The target is the phage neck terminator protein from Campylobacter.

Target sequence: MMGLRAMIAKALKLPDERVRGEYKNELNDDRPYITLSVLSSTQRGRERKFKDEEEFITSSREAVISINAFGRNAMAVLESLNAIFYTNEALDELKRIKMSLINVGSIKNLTLAIGAGAQERGAFDITVGYIKRIKKEQFGIQTAQIMIKGE

Starting minibinder sequence: MEEEFDEELFLRLMRLAQLFYEILEKINISEDFIFVFTFGDDEVYLDPEELKEFVEEEEEEEEEEEEENN

Structure prediction before any mutation:
């Protein structure tokens, strides 16, 4: 089975070294970064489709995404990012990327929790809806065992 | 973990990150951000140029598909 990192690199057409199992930016603690972390993904509905003699299952899903920022201006960055979800421009863009906005959480300041003087950290969560297509595998594949030997 | 990678969600998150970068650029927050996408124990690092190239490529494919269907 192809590993998760290899699947990501292949799907995104990226070199394998861009997909890592360990976070290496910790050694460069002055560099700003923004993380998007999937906290959960829950199926809310399922629909079966039949097209061209193939069976597909579509899963209507809801995901909670944690958006974090790290850096000297992390809180101002998060305030700007959080605010965009209340604009029509952002709602149009979310629709274009086929994602619905269910909830926007409050910003949390995490700077004091880590004691970083010039570095800020913060986070907020969003809840989004999206559709995942799943191809259904056929059950009962082992009909070839009908001619069992030993008789 | 045996949880299956959700490529659909990941691609949508990359587009959201591109929107974030574009907005930050417009308000003159000119820091050189690294975007990190996490799924379980795995992380994907993209600089802004890589993110932009991927998102633009995906948008072109979608436009072609819509024209063919219309």
């Amino acid at each position: 089975m192809m590993g998760l990192r290899a699947m990501i690199a292949k799907a995104l057409k990226l070199p394998d070294e861009r997909v890592r199992g360990e976070y290496k930016n910790e050694l460069n603690d002055d560099r700003p970064y923004i993380t998007l972390s999937v906290l959960s993904s829950t199926q809310r509905g399922r629909e079966r489709k039949f097209k061209d003699e193939e069976e597909f299952i579509t899963s209507s899903r809801e995901a909670v995404i944690s958006i974090n920022a790290f850096g000297r201006n992390a809180m101002a960055v998060l305030e700007s990012l959080n605010a965009i979800f209340y604009t029509n421009e952002a709602l149009d863009e979310l629709k274009r990327i086929k994602m619905s906005l269910i909830n926007v959480g409050s910003i949390k300041n995490l700077t004091l929790a880590i004691g970083a003087g010039a570095q800020e950290r913060g986070a907020f969560d969003i809840t989004v809806g999206y559709i995942k297509r799943i191809k259904k595998e056929q059950f009962g594949i082992q009909t070839a065992q009908i001619m069992i030997k030993g008789e | 973990m045996e949880e299956e990678f959700d490529e659909e969600l990941f691609l949508r998150l990359m587009r959201l990150a591109q929107l974030f970068y574009e907005i930050l650029e417009k308000i003159n927050i000119s820091e050189d951000f690294i975007f990190v996408f996490t799924f379980g124990d795995d992380e994907v690092y993209l600089d802004p140029e890589e993110l932009k190239e991927f998102v633009e490529e995906e948008e072109e494919e979608e436009e072609e598909e819509e024209e063919e269907n219309n």

All structures and binding outcomes here were computed, not measured.

The first candidate changed the binder's Asp42 to Phe and Glu59 to Asn, and its affinity in silico was on par with the starting design. On the second strand, Phe42 kept the contacts with target Leu4 and Arg5 and added Ile8, Val19 and Gly21, for no net benefit. Position 59 made no steady contact either way.

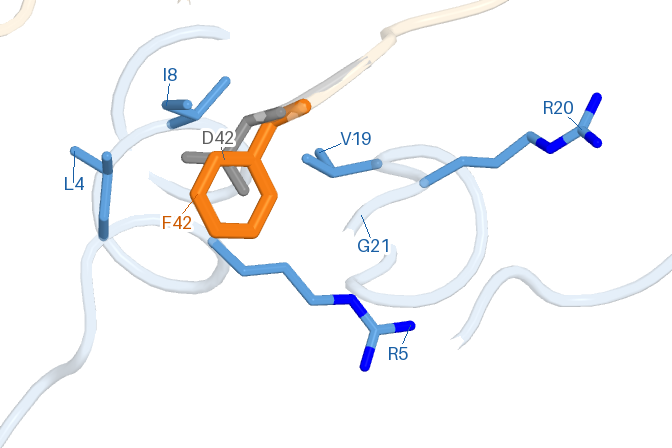
Asp42 to Phe (old side chain gray, new orange), with target Leu4, Arg5, Ile8, Val19 and Gly21 in blue. Throughout, dashed lines are the polar contacts of just the one model drawn; some don't hold up in repeat predictions, and the text doesn't count them.

Carrying Asp6 to Leu and Val36 to Trp, the binder was predicted to attach far less firmly. Asp6 had hydrogen-bonded to target Tyr130, while Val36, on the first strand, had paired backbones with target Ile34 and Leu36. The new complex could not be modelled reliably, so the cause remained unclear.

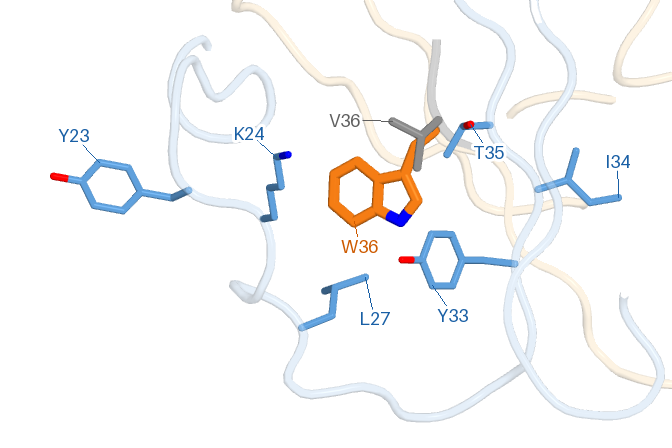
Val36 to Trp, with target Tyr23, Tyr33, Ile34 and Thr35.

With Ile23 to Thr and Thr38 to Ser introduced, predicted affinity rose, making this the running best. Thr23, on the first helix, still touched target Ile84. Ser38 kept its backbone bonds to target Leu36 and Val38 but lost a hydrogen bond to Ser37. These contacts did not explain the gain.

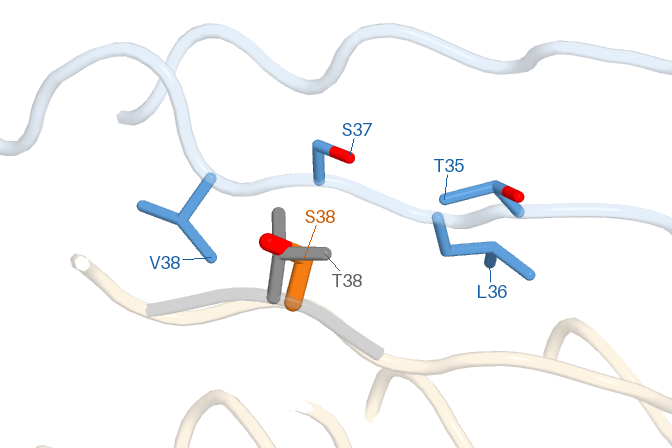
Thr38 to Ser, with target Thr35 through Val38.

In the candidate with Phe33 to Trp and Glu43 to Leu, the modelled hold was weaker. In the binder's loop, Trp33 retained target Pro32, Ile34 and Val77 and added Tyr33, Ala69 and Ala74. Leu43 touched target Glu22 and bonded to the backbone of Arg20, which Glu43 had only grazed. These extra contacts left the decline unexplained.

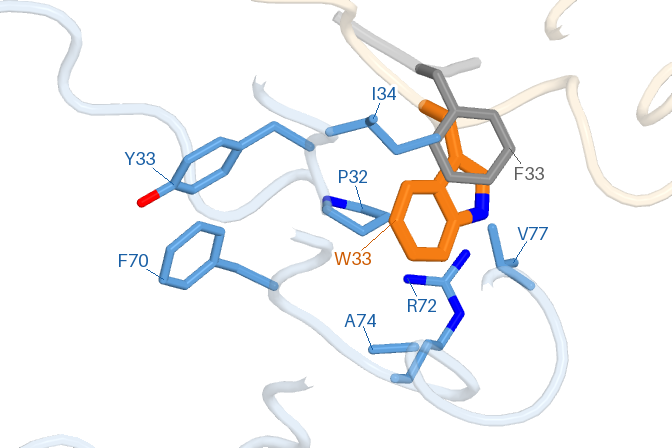
Phe33 to Trp, with target Pro32, Tyr33, Ile34, Ala74 and Val77.

With Leu24 to Met and Glu58 to Lys installed, the design was expected to be an equivalent binder. On the first helix, Met24 kept target Leu81 but gave up Val77, while Lys58 merely brushed target Leu12 and Lys13. One hydrophobic side chain apparently stood in for another.

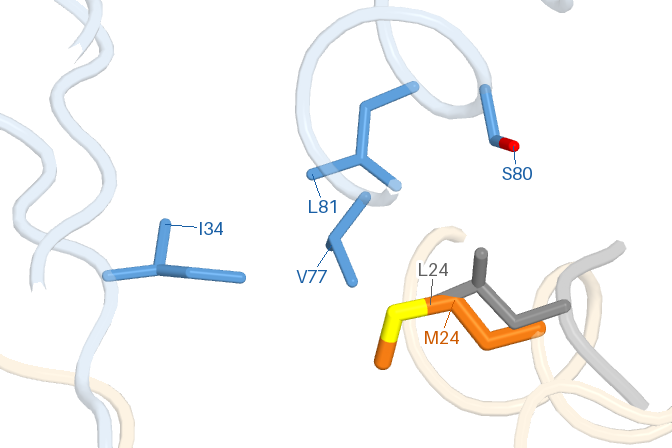
Leu24 to Met, with target Val77 and Leu81.

The candidate with Phe5 to Tyr and Ser38 to Pro was a worse predicted binder than the running best. Tyr5 lost the packing against target Leu4 and Ile8, and Pro38 lost the backbone bonds to target Leu36 and Val38. Proline lacks an amide hydrogen, so it plausibly interrupted the strand pairing.

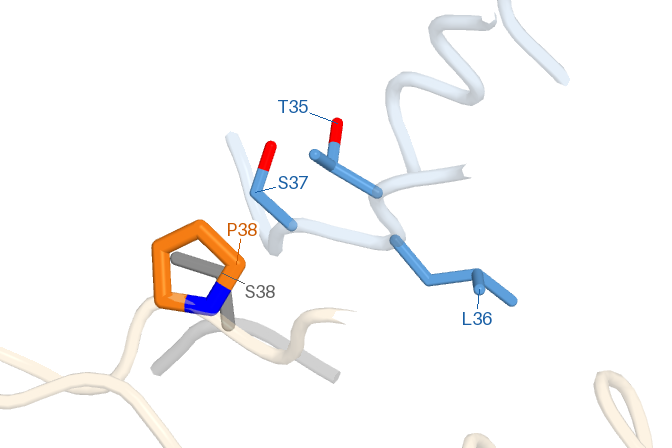
Ser38 to Pro, with target Thr35, Leu36 and Ser37.

Phe5 to Asn with Val36 to Ile left computed affinity level with the running best. Ile36 reproduced valine's backbone bonds and its packing against target Tyr33 and Thr35. Asn5 left target Leu4 and Ile8 at no net cost, suggesting that proline had been the previous candidate's main problem.

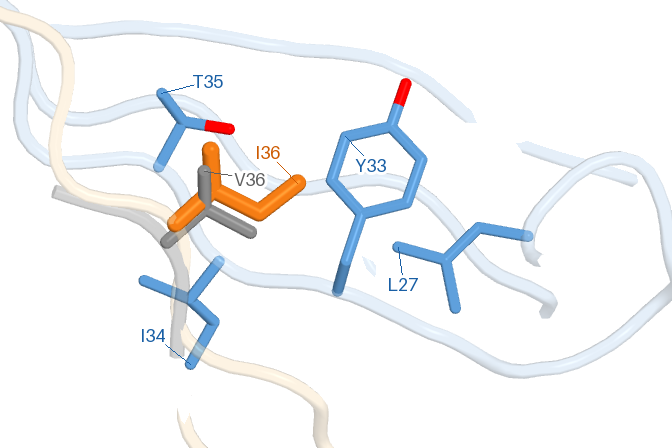
Val36 to Ile, with target Leu27, Tyr33, Ile34 and Thr35.

Carrying Phe33 to Met and Val36 to Ile, the binder was expected to attach less firmly. Ile36 again preserved its contacts, whereas Met33 kept target Pro32 and Ile34 but lost Val77. Taken with the tryptophan result, this hinted that phenylalanine's size and shape suited that hydrophobic patch.

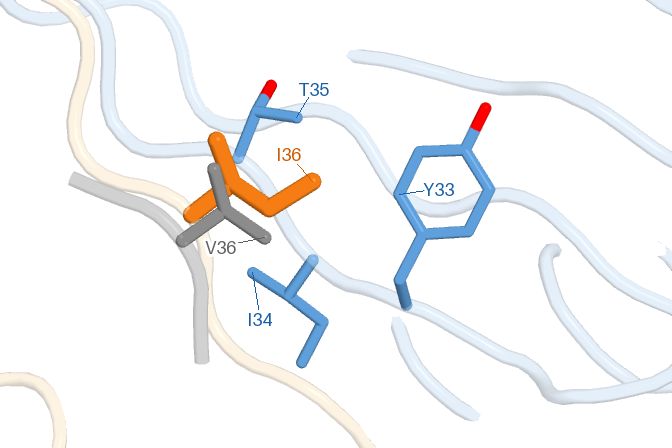
Val36 to Ile, with target Tyr33, Ile34 and Thr35.

With Phe5 to Trp and Leu16 to Trp introduced, predicted affinity fell sharply. Trp5 added target Met7 to its contacts. On the first helix, Trp16 kept target Met99 but traded Leu36 and Phe85 for Leu94, and the binder's Phe20 lost target Ile67. The bulky ring at position 16 may have kept the helix from seating properly.

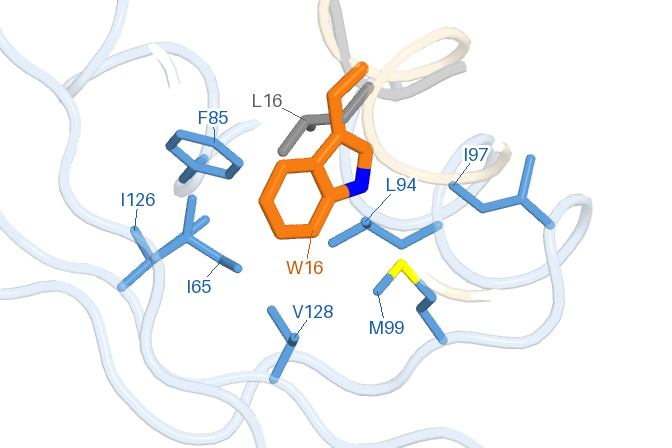
Leu16 to Trp, with target Phe85, Leu94 and Met99.

In the candidate with Glu3 to Val and Phe37 to Tyr, the computed hold weakened. Val3 gained a contact with target Ser40, but the first-strand ring at position 37 shifted from target Leu36 to Ile8. The binder's Leu13 and Leu16 also lost target Leu36. Tyrosine's hydroxyl may have been poorly accommodated in these nonpolar surroundings.

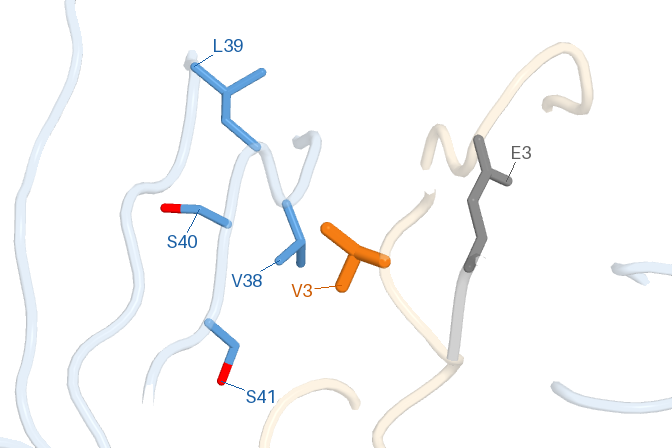
Glu3 to Val, with the old binder laid onto the new pose beside target Val38 through Ser41.

With Gln18 to Leu and Ser38 to Thr installed, the binder was predicted to be about as good. Position 18 made no steady contact, and Thr38 restored the hydrogen bond to target Ser37. This reversal suggested that the earlier gain owed more to Thr23, although no candidate isolated it.

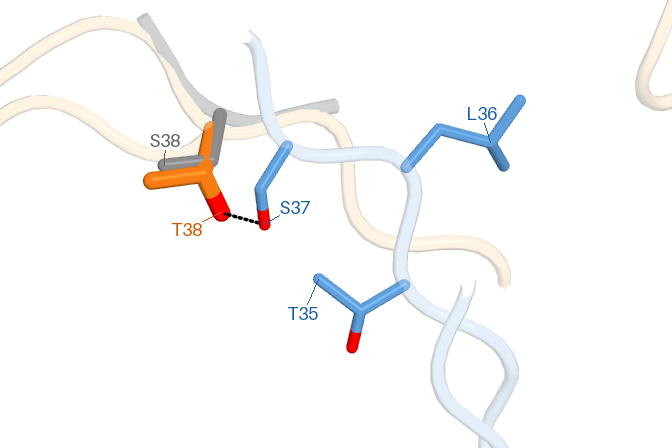
Ser38 to Thr, with target Thr35, Leu36 and Ser37.

Arg15 to Trp with Ser38 to Asn gave a poorer modelled binder than the running best. On the first helix, Trp15 lay against target Ile97 as arginine had. Asn38 kept the strand pairing and hydrogen-bonded to target Ser37. No lost contact accounted for the result.

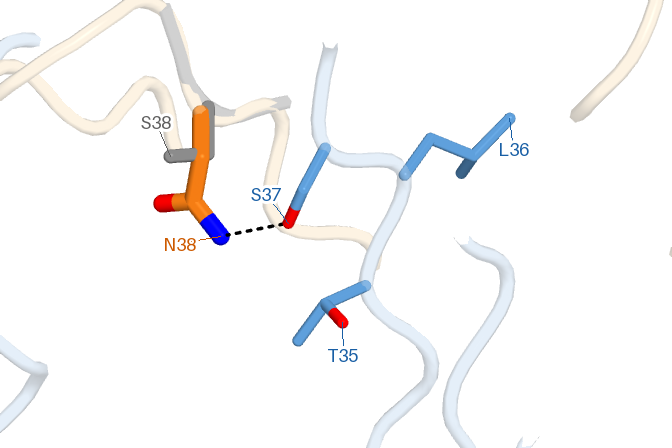
Ser38 to Asn, with target Thr35, Leu36 and Ser37.

For Glu8 to Leu with Leu9 to Phe, affinity declined in silico. Leu8 lost glutamate's contact with target Lys132 and its bond to the Arg133 backbone. Phe9 added target Ile65 to Val38, Ala63 and Tyr130, but the binder's Asp6 and Arg12 lost hydrogen bonds to target Tyr130 and Lys98, respectively. These polar losses around the helix's start probably outweighed the extra packing.

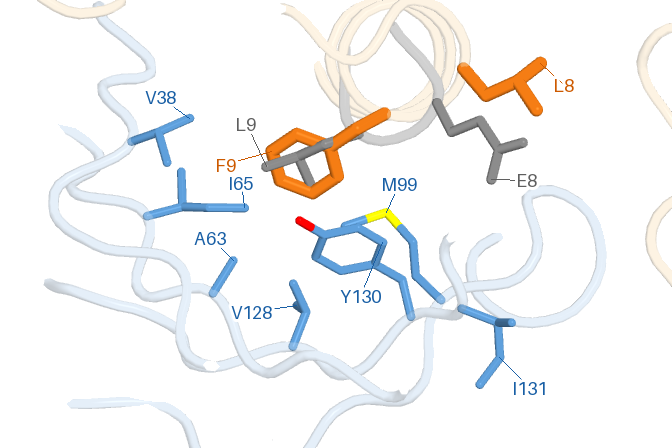
Glu8 to Leu and Leu9 to Phe, with target Val38, Ala63, Ile65 and Tyr130.

Carrying Glu3 to Asp and Val44 to Ala, the binder was predicted to attach about as firmly. Position 3 stayed free of steady contacts, while position 44, on the second strand, exchanged target Leu12 for Leu4 and Ile8. Local repacking may have compensated for the smaller side chain.

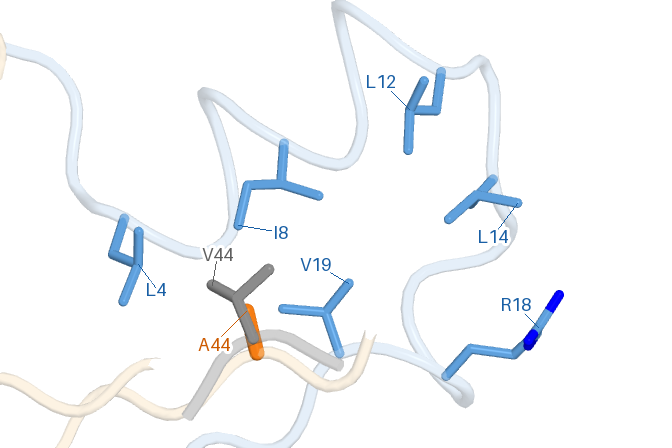
Val44 to Ala, with target Leu4, Ile8 and Leu12.

With Ile34 to Arg and Asp41 to Pro introduced into the binder, computed affinity dropped. Arg34 kept the backbone bonds to target Pro32 and Ile34 but placed a positive charge near target Arg31, a likely source of repulsion. Pro41 only skimmed target Arg20 through Glu22, though it may also have constrained its loop.

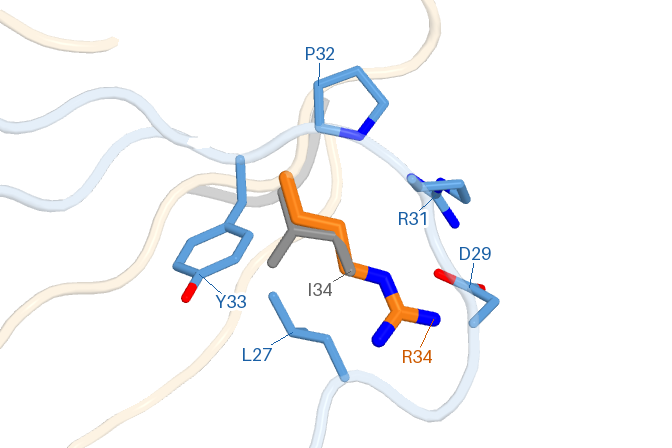
Ile34 to Arg, with target Leu27, Arg31 and Pro32.

In the candidate with Phe35 to Ile and Val36 to Ile, the predicted hold was stronger, and both substitutions joined the running best. Ile35 touched target Leu36 as well as Ile34. Ile36 kept its backbone bonds and target Tyr33 while exchanging Thr35 for Tyr23. Beta-branched residues favor strands, which may have helped. Since Ile36 had appeared twice without a gain, Ile35 or the combination seemed responsible.

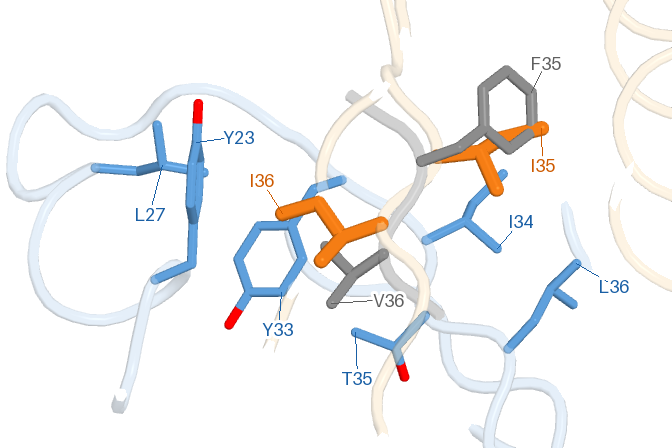
Phe35 to Ile and Val36 to Ile, with target Tyr23, Tyr33, Ile34 and Leu36.

With Met1 to Ser and Tyr45 to Ile installed, the design was expected to be a superior binder and became the running best. Ile45 kept the backbone bond to target Arg18 and the contact with Tyr23, and also reached Leu27. Position 1 made no steady contact, so hydrophobic packing by the second strand was the likelier cause.

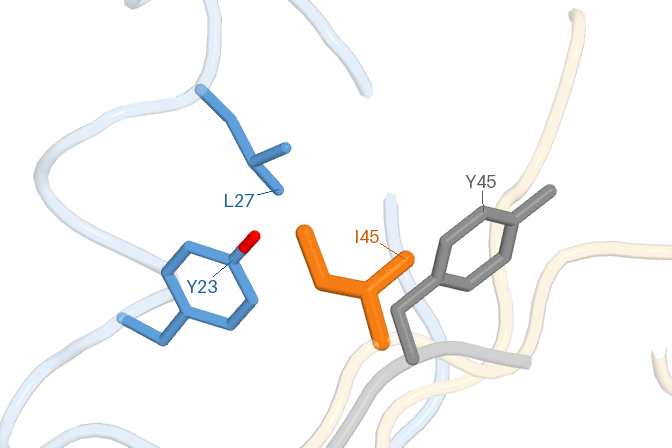
Tyr45 to Ile, with target Tyr23 and Leu27.

That candidate was the best overall, with a confidently modelled interface and far better predicted binding than the start. It carried Met1 to Ser, Ile23 to Thr, Phe35 to Ile, Val36 to Ile, Thr38 to Ser and Tyr45 to Ile.

Final sequence: SEEEFDEELFLRLMRLAQLFYETLEKINISEDFIIIFSFGDDEVILDPEELKEFVEEEEEEEEEEEEENN

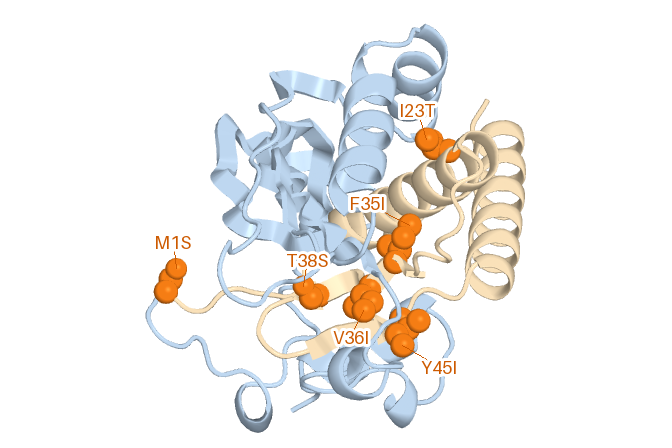
The final complex, with the target pale blue, the binder pale orange and the substituted side chains as orange spheres.

The predictions favored a binder that paired residues 34, 36 and 38 with the target backbone around Pro32 to Leu36, and residues 43 and 45 with target Arg20 and Arg18. Isoleucine suited binder positions 34, 35, 36 and 45, serine or threonine suited 38, and phenylalanine suited 33. Along the first helix, the favored design placed hydrophobic Leu9, Leu13, Leu16 and Phe20, plus the smaller Thr23, against a target surface including Val38, Ile65, Leu81, Ile84 and Phe85. The binder's charged Asp6, Glu8 and Arg12 met the region around target Tyr130.

Because substitutions came in pairs, the things to avoid remained inferences. The predictions argued most strongly against tryptophan at binder position 16 or 36, and also against proline at 38, positive charge at 34, tyrosine at 37, and hydrophobic replacements for the acidic residues at 6 and 8.